Interviewer: The target is a Gp53 family protein from Bifidobacterium.

Target sequence: MSTHVITIDIPKHLWKNDNGSHGNWYAHNRLMQTLKRIGAWHAASYRNEHQHVSFQHCRLDVYVQYPPRGRNRADPSNADNIGKPIIDGFTQAGLWPDDNWQHVEGPFYRMSPTLAPPGLHRLEFHITETERPQQ

Starting minibinder: MSELTSALVKLARGGDGAVDEVVDALVPYVRRSGRGDERYIDDLIDIIIAYAPNEKLARRMERQVRRRLRRR

Predicted structure:
């Protein structure tokens, strides 16, 4: 069993928890696509540096490092708003065969006691390979 | 990719010279990929400019990136 880590720094202007407040759905959709592209880009780079790995069975734990000023407003459900499109990007880049629960257990979001540098959030995607339960 | 992502974080914080650092890291990154197709370049530019904290820096970075890639 091994654990792999993909670390993605999200600057403040990309860390939005506005689910269409004030009717700006176009900006929200563009942000989701941007985050997906960022995720796909990081996963593709990871695969290129790791023999084009594709995780057949794994658990995904996501550790969120908040900037010092952001921790007082931390809400774990808000992290999924940012993490979900990134993980869709991982799937698009082939980090796993597809995103069903047989291949990927999670994501499980956890609050890291470590703070991110000022002005950004840091997401650590911990991918732990698991054994094939029926093969 | 480490040099490129470090430069992007610096750009996001508004650091002086960060645009030049991103551009300098991007050209060799693209060449090592072996990908020169227009769609790949456009998608990568869209990702890169998303790290810019404002439209002025995003436009400046896109112009410099496209100029540098045309020279090659």
């Amino acid at each position: 069993m091994s654990t792999h880590v993909i670390t993605i720094d999200i600057p403040k202007h990309l860390w939005k928890n506005d689910n269409g407040s004030h009717g700006n759905w176009y900006a929200h959709n563009r942000l989701m696509q941007t985050l997906k592209r960022i995720g796909a880009w990081h996963a593709a780079s990871y695969r290129n540096e790791h023999q084009h790995v594709s995780f057949q069975h794994c658990r995904l734990d996501v550790y969120v490092q908040y900037p010092p000023r952001g921790r007082n407003r931390a809400d774990p459900s808000n992290a999924d708003n940012i993490g979900k499109p990134i993980i869709d990007g991982f799937t698009q880049a082939g980090l796993w065969p597809d995103d069903n629960w047989q291949h990927v257990e999670g994501p499980f979001y956890r609050m890291s006691p470590t703070l991110a540098p000022p002005g950004l959030h840091r997401l650590e995607f911990h991918i732990t390979e698991t054994e094939r339960p029926q093969q | 990719m480490s040099e490129l992502t470090s430069a992007l974080v610096k750009l996001a914080r508004g650091g002086d010279g960060a645009v030049d650092e991103v551009v300098d890291a991007l050209v060799p990154y693209v060449r090592r990929s072996g990908r020169g197709d227009e769609r790949y370049i456009d998608d990568l530019i869209d990702i890169i400019i998303a790290y810019a904290p404002n439209e002025k820096l995003a436009r400046r970075m896109e112009r410099q990136v496209r100029r540098r890639l045309r020279r090659r």

All structures and effects discussed here come from computational prediction, with no binding measured.

What does A52->G do in the binder?

Designer: It is predicted to bind far more weakly than the starting design, which remains our reference for comparison. A52 sits in a loop, where its backbone hydrogen-bonds to target H13. With glycine, the binder cannot be placed reliably on the target. Glycine has the same backbone groups but more freedom, so it may loosen the loop.

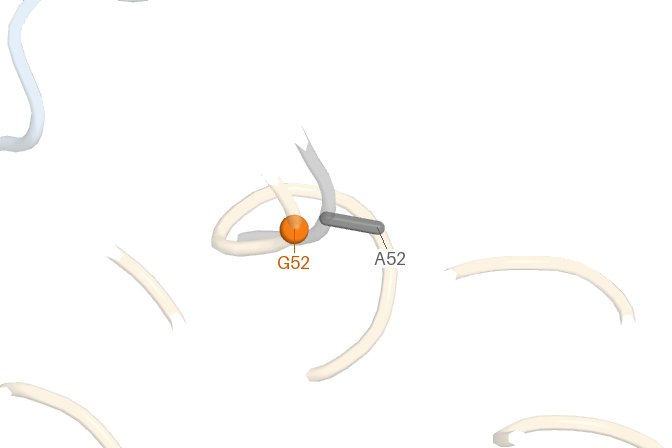
A52->G is shown with no target residue near enough to draw; close-ups use gray for the old side chain, orange for the new and blue for the target. Dashes in these pictures mark polar contacts in a single prediction; the discussion ignores those that don't recur across predictions.

Interviewer: What about R13->I, in helix 1?

Designer: That mutant is predicted to bind more tightly and becomes the reference. The arginine hydrogen-bonds to the backbone of target P118, whereas isoleucine rests against neighboring G119. A compact, nonpolar side chain may suit this target loop, where glycine allows a close approach.

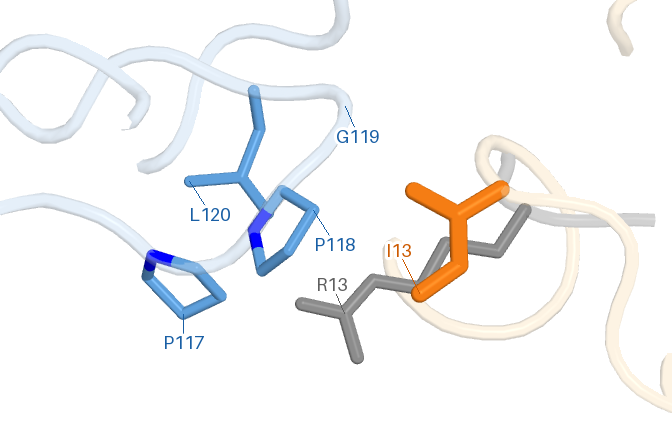
R13->I is shown with target P117, P118, G119 and L120.

Interviewer: How does I47->L fare in helix 3?

Designer: Computed binding drops sharply, so isoleucine stays. I47 lies against target R37 and W41. Leucine touches both and adds target I38, but binder L44 loses contact with W41. Moving the side chain's branch point may disturb the surrounding fit, despite the added contact.

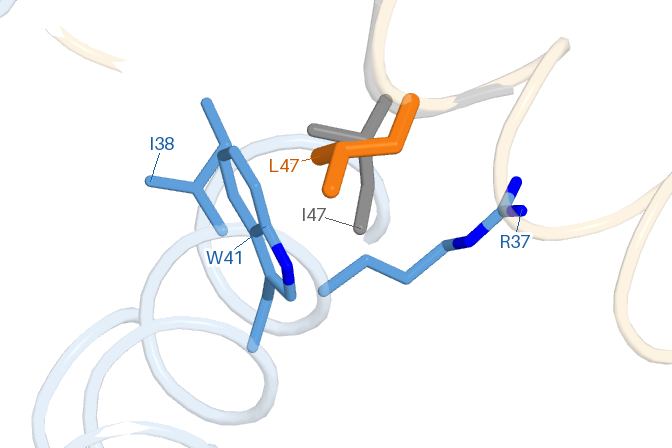
I47->L is shown with target R37, I38 and W41.

Interviewer: And A52->G with I13 now in the binder?

Designer: It again underperforms badly in silico and is dropped. Alanine's backbone bond to target H13 gives way to an uncertain binding arrangement, consistent with a loop that tolerates extra flexibility poorly.

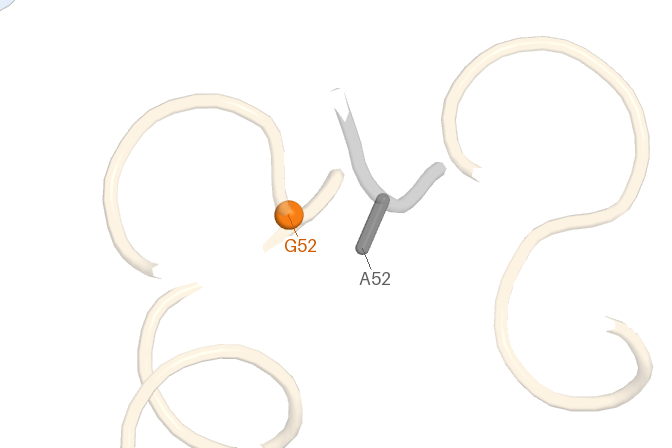
A52->G is shown with no target residue within drawing range.

Interviewer: What happens with L4->Y in helix 1?

Designer: It is expected to hurt considerably, and the reference keeps leucine. L4 touches target W41, while tyrosine finds no lasting partner. Binder M1, T5 and L8 also lose W41, although I47 gains target I38. The larger ring probably disrupts how this helix sits against the tryptophan.

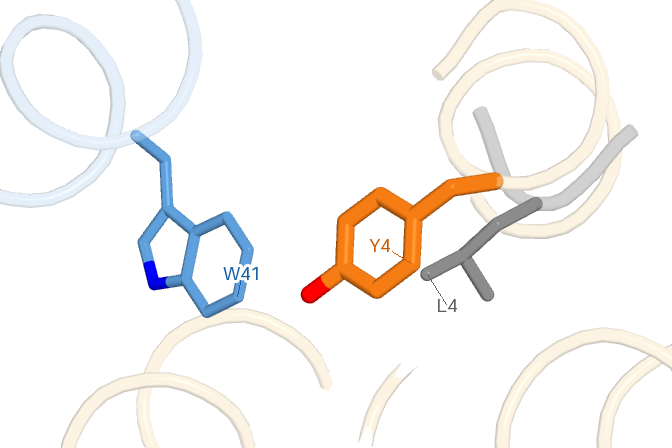
L4->Y is shown with target W41.

Interviewer: And Y51->W, in helix 3?

Designer: This mutant is predicted to bind more weakly, so tyrosine stays. Tryptophan preserves the contacts with target P11 and I38 and also reaches H42, but binder I47 loses target R37. The bulkier ring may shift the helix.

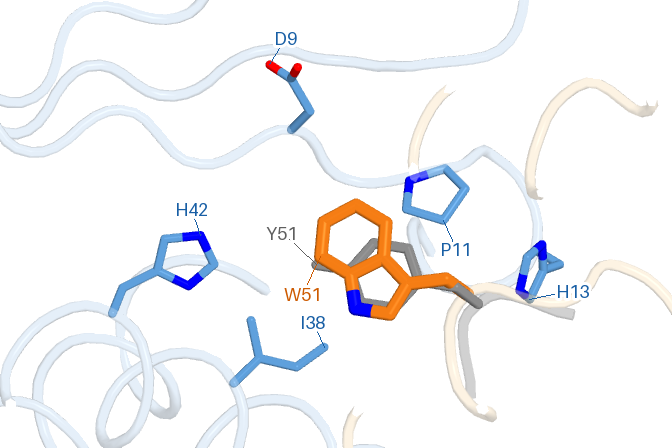
Y51->W is shown with target D9, P11, H13, I38 and H42.

Interviewer: What does A50->D do next door?

Designer: Computed binding goes down steeply, and alanine is retained. Aspartate keeps the backbone bond to target H13, touches and hydrogen-bonds to T34, and forms a salt bridge with R37. However, binder M1 and T5 lose contact with target W41, and binder Y29 loses its hydrogen bond to it. The local gains seem to cost a more valuable fit around W41.

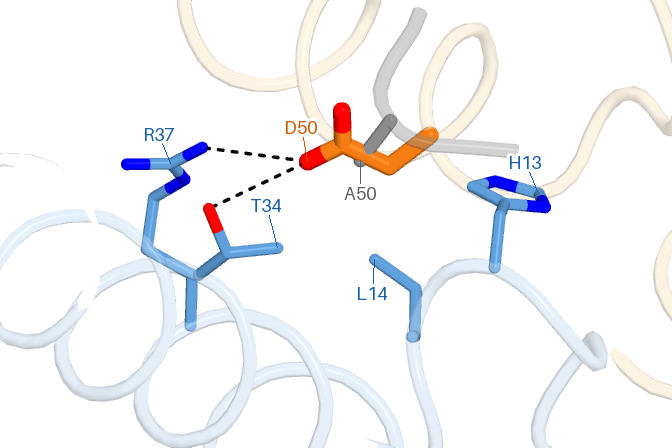
A50->D is shown with target H13, L14, T34 and R37.

Interviewer: How about V9->S in helix 1?

Designer: It outperforms the reference in silico and replaces it. Valine simply touches target D9, while serine keeps that contact and adds a hydrogen bond. A polar side chain plausibly makes a better neighbor for this charged residue than a hydrophobic one.

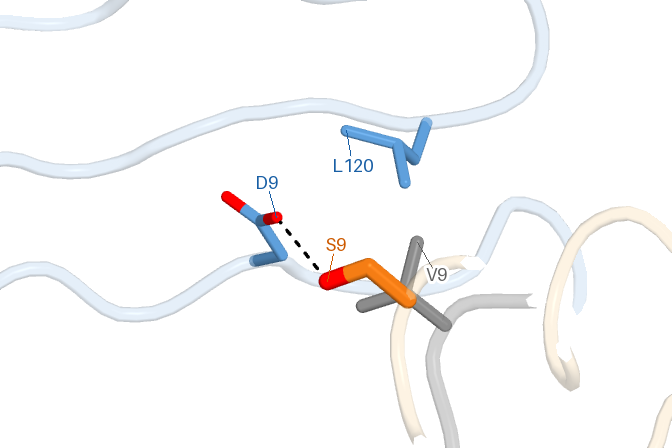
V9->S is shown with target D9 and L120.

Interviewer: What comes of Y29->R in helix 2?

Designer: It is predicted to bind much more weakly and is set aside. Tyrosine both leans on and hydrogen-bonds to target W41; arginine instead forms a salt bridge with target E49. Binder D43 gains a salt bridge to target R37, and binder Y51 a hydrogen bond to the backbone of target D9. But binder M1 and T5 lose W41, and I13 loses target G119. New charge pairs apparently cannot make up for these losses.

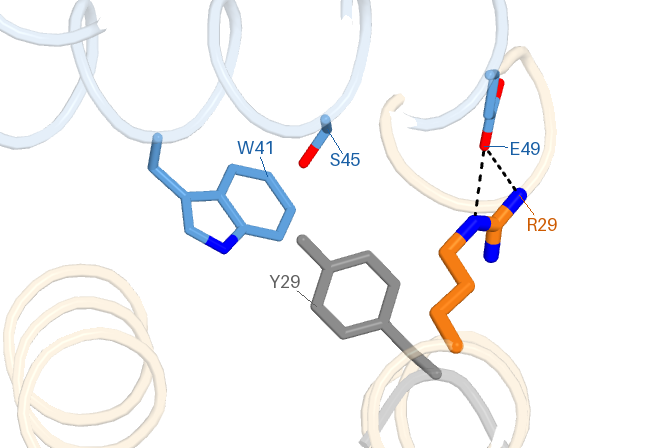
Y29->R is shown with target W41, S45 and E49.

Interviewer: And R31->V in the same helix?

Designer: Computed binding is about the same, so the reference stands. Neither side chain makes sustained contact with the target, which probably explains the indifference.

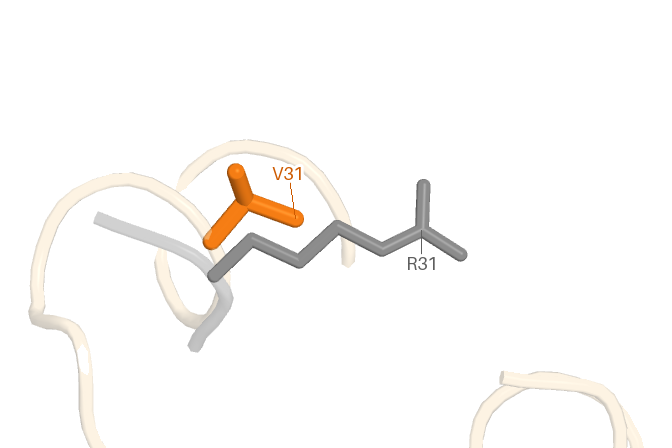
R31->V is shown with no target residue close enough to include.

Interviewer: What about Y29->H?

Designer: This substitution is expected to help, and it joins the reference. Like tyrosine, histidine lies against target W41 and hydrogen-bonds to it. Elsewhere, binder R32 gains a backbone hydrogen bond to target N48, and binder D43 meets target R37 in a salt bridge. The smaller ring may preserve the W41 interaction while letting other residues settle against the target.

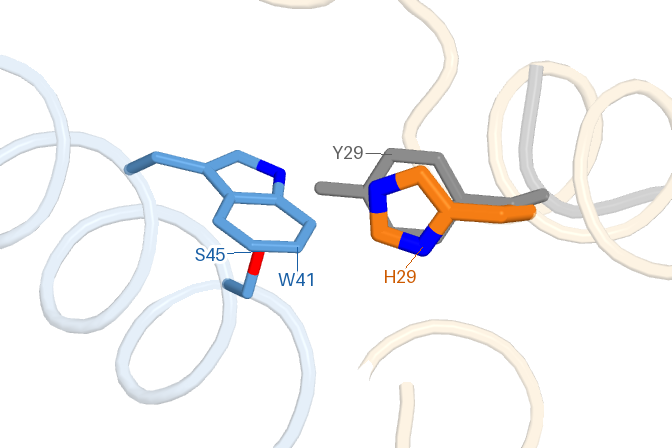
Y29->H is shown with target W41 and S45.

Interviewer: How does Q64->R fare in helix 4?

Designer: It performs much like the reference in silico and is not adopted. Neither residue engages the target consistently. Binder M1 picks up a contact with target D9, without evident benefit.

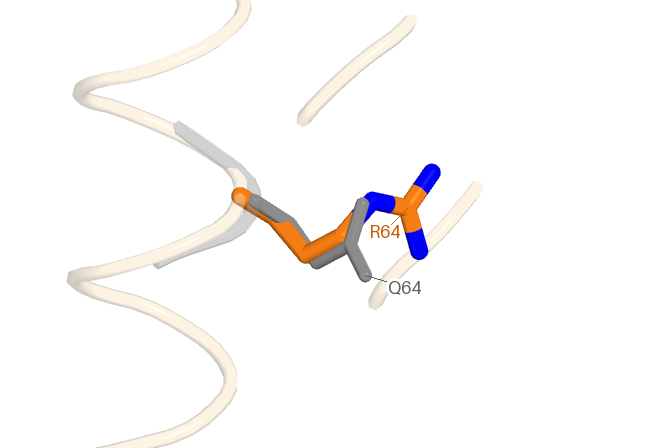
Q64->R is shown with no target residue near enough to draw.

Interviewer: And L4->E?

Designer: Computed binding falls a long way, so leucine stays. Glutamate still touches target W41, but binder T5 loses its contact there and H29 its hydrogen bond. The bond from binder R32 to target N48 also disappears. Together with the tyrosine mutant, this suggests that position 4 needs a nonpolar side chain of moderate size.

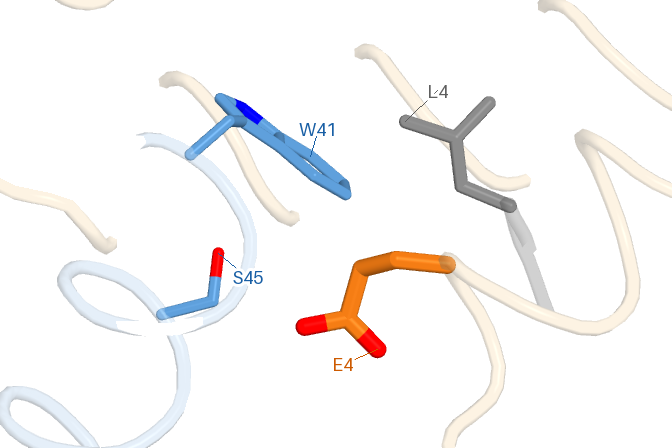
L4->E is shown with target W41 and S45.

Interviewer: What does S9->D do?

Designer: Predicted binding is essentially unchanged, and serine is kept. The new aspartate loses the hydrogen bond to target D9 and puts like charges close together. Yet it still touches that residue and reaches target L120, while binder Y51 gains a backbone bond to target H13. These effects may cancel, so serine's hydrogen bond does not look indispensable.

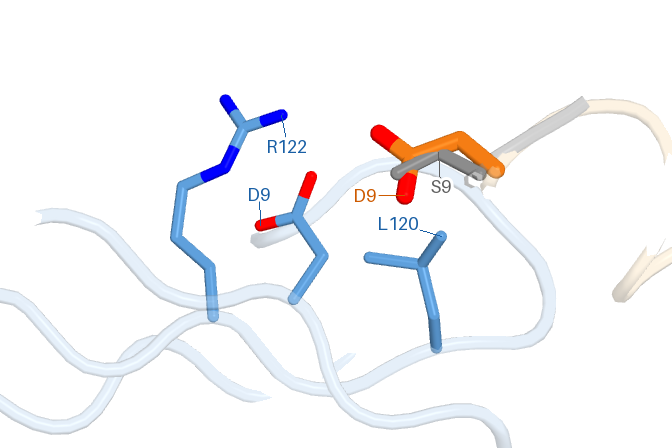
S9->D is shown with target D9, L120 and R122.

Interviewer: And D43->N in helix 3?

Designer: It is expected to make little difference, leaving the reference as it is. Asparagine stays against target R37 but gives up the salt bridge, suggesting that the charge itself contributes little here.

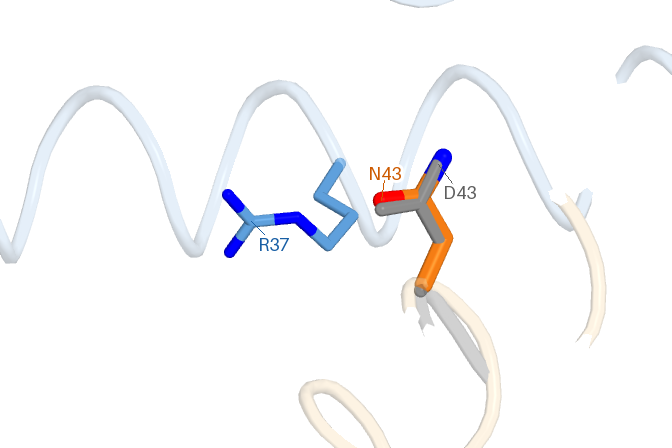
D43->N is shown with target R37.

Interviewer: What happens with Y51->L?

Designer: The mutant is predicted to bind far more weakly and is discarded. In the reference, Y51 touches target P11 and I38 and hydrogen-bonds to the backbone of target D9. Leucine retains only P11. Binder R32 also loses its bond to target N48, and D43 no longer nestles against target R37. Leucine lacks the hydroxyl and probably the reach to fill this site.

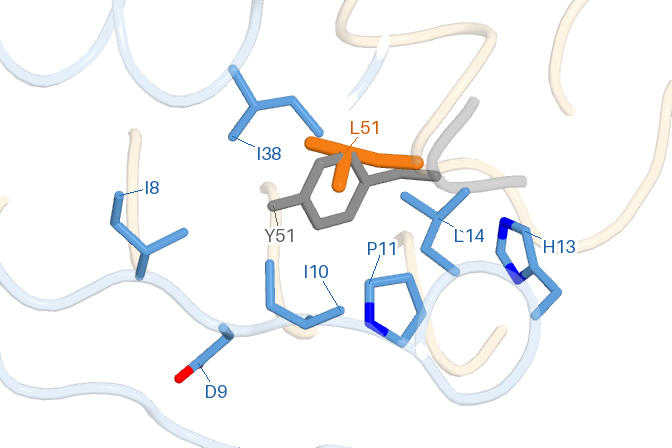
Y51->L is shown with nearby target residues, including D9, P11, H13 and I38.

Interviewer: Which design comes out best overall?

Designer: The one carrying R13->I, V9->S and Y29->H. It is predicted to bind far more tightly than the start, with a confidently modelled interface.

Final sequence: MSELTSALSKLAIGGDGAVDEVVDALVPHVRRSGRGDERYIDDLIDIIIAYAPNEKLARRMERQVRRRLRRR

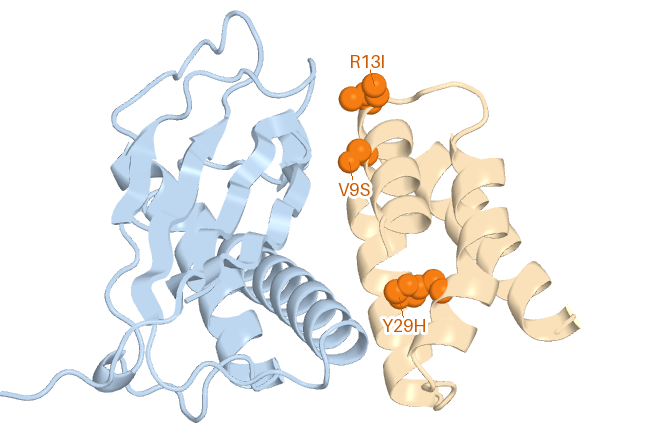
The whole final complex shows the target in pale blue, the binder in pale orange and the side chains changed from the start as orange spheres.

Interviewer: So what does this target want from a binder?

Designer: The predictions favor, above all, a close fit around target W41, supplied by binder M1, L4, T5, L8, H29, Y40, L44 and I47. Among the variants tried, they prefer leucine at 4, isoleucine at 47 and a small hydrogen-bonding ring at 29.

Around target P11, H13 and I38, they favor tyrosine at binder position 51, flanked by alanines whose backbones bond to H13. Binder position 9 suits a small polar residue facing target D9, and position 13 suits nonpolar isoleucine against target G119. Binder positions 31, 43 and 64 tolerate the substitutions tried.

They argue against glycine at 52, a bulky ring or acid at 4, leucine at 47, and tryptophan or leucine at 51. They also disfavor arginine at 29 and aspartate at 50, whose new salt bridges come with lost contacts around target W41.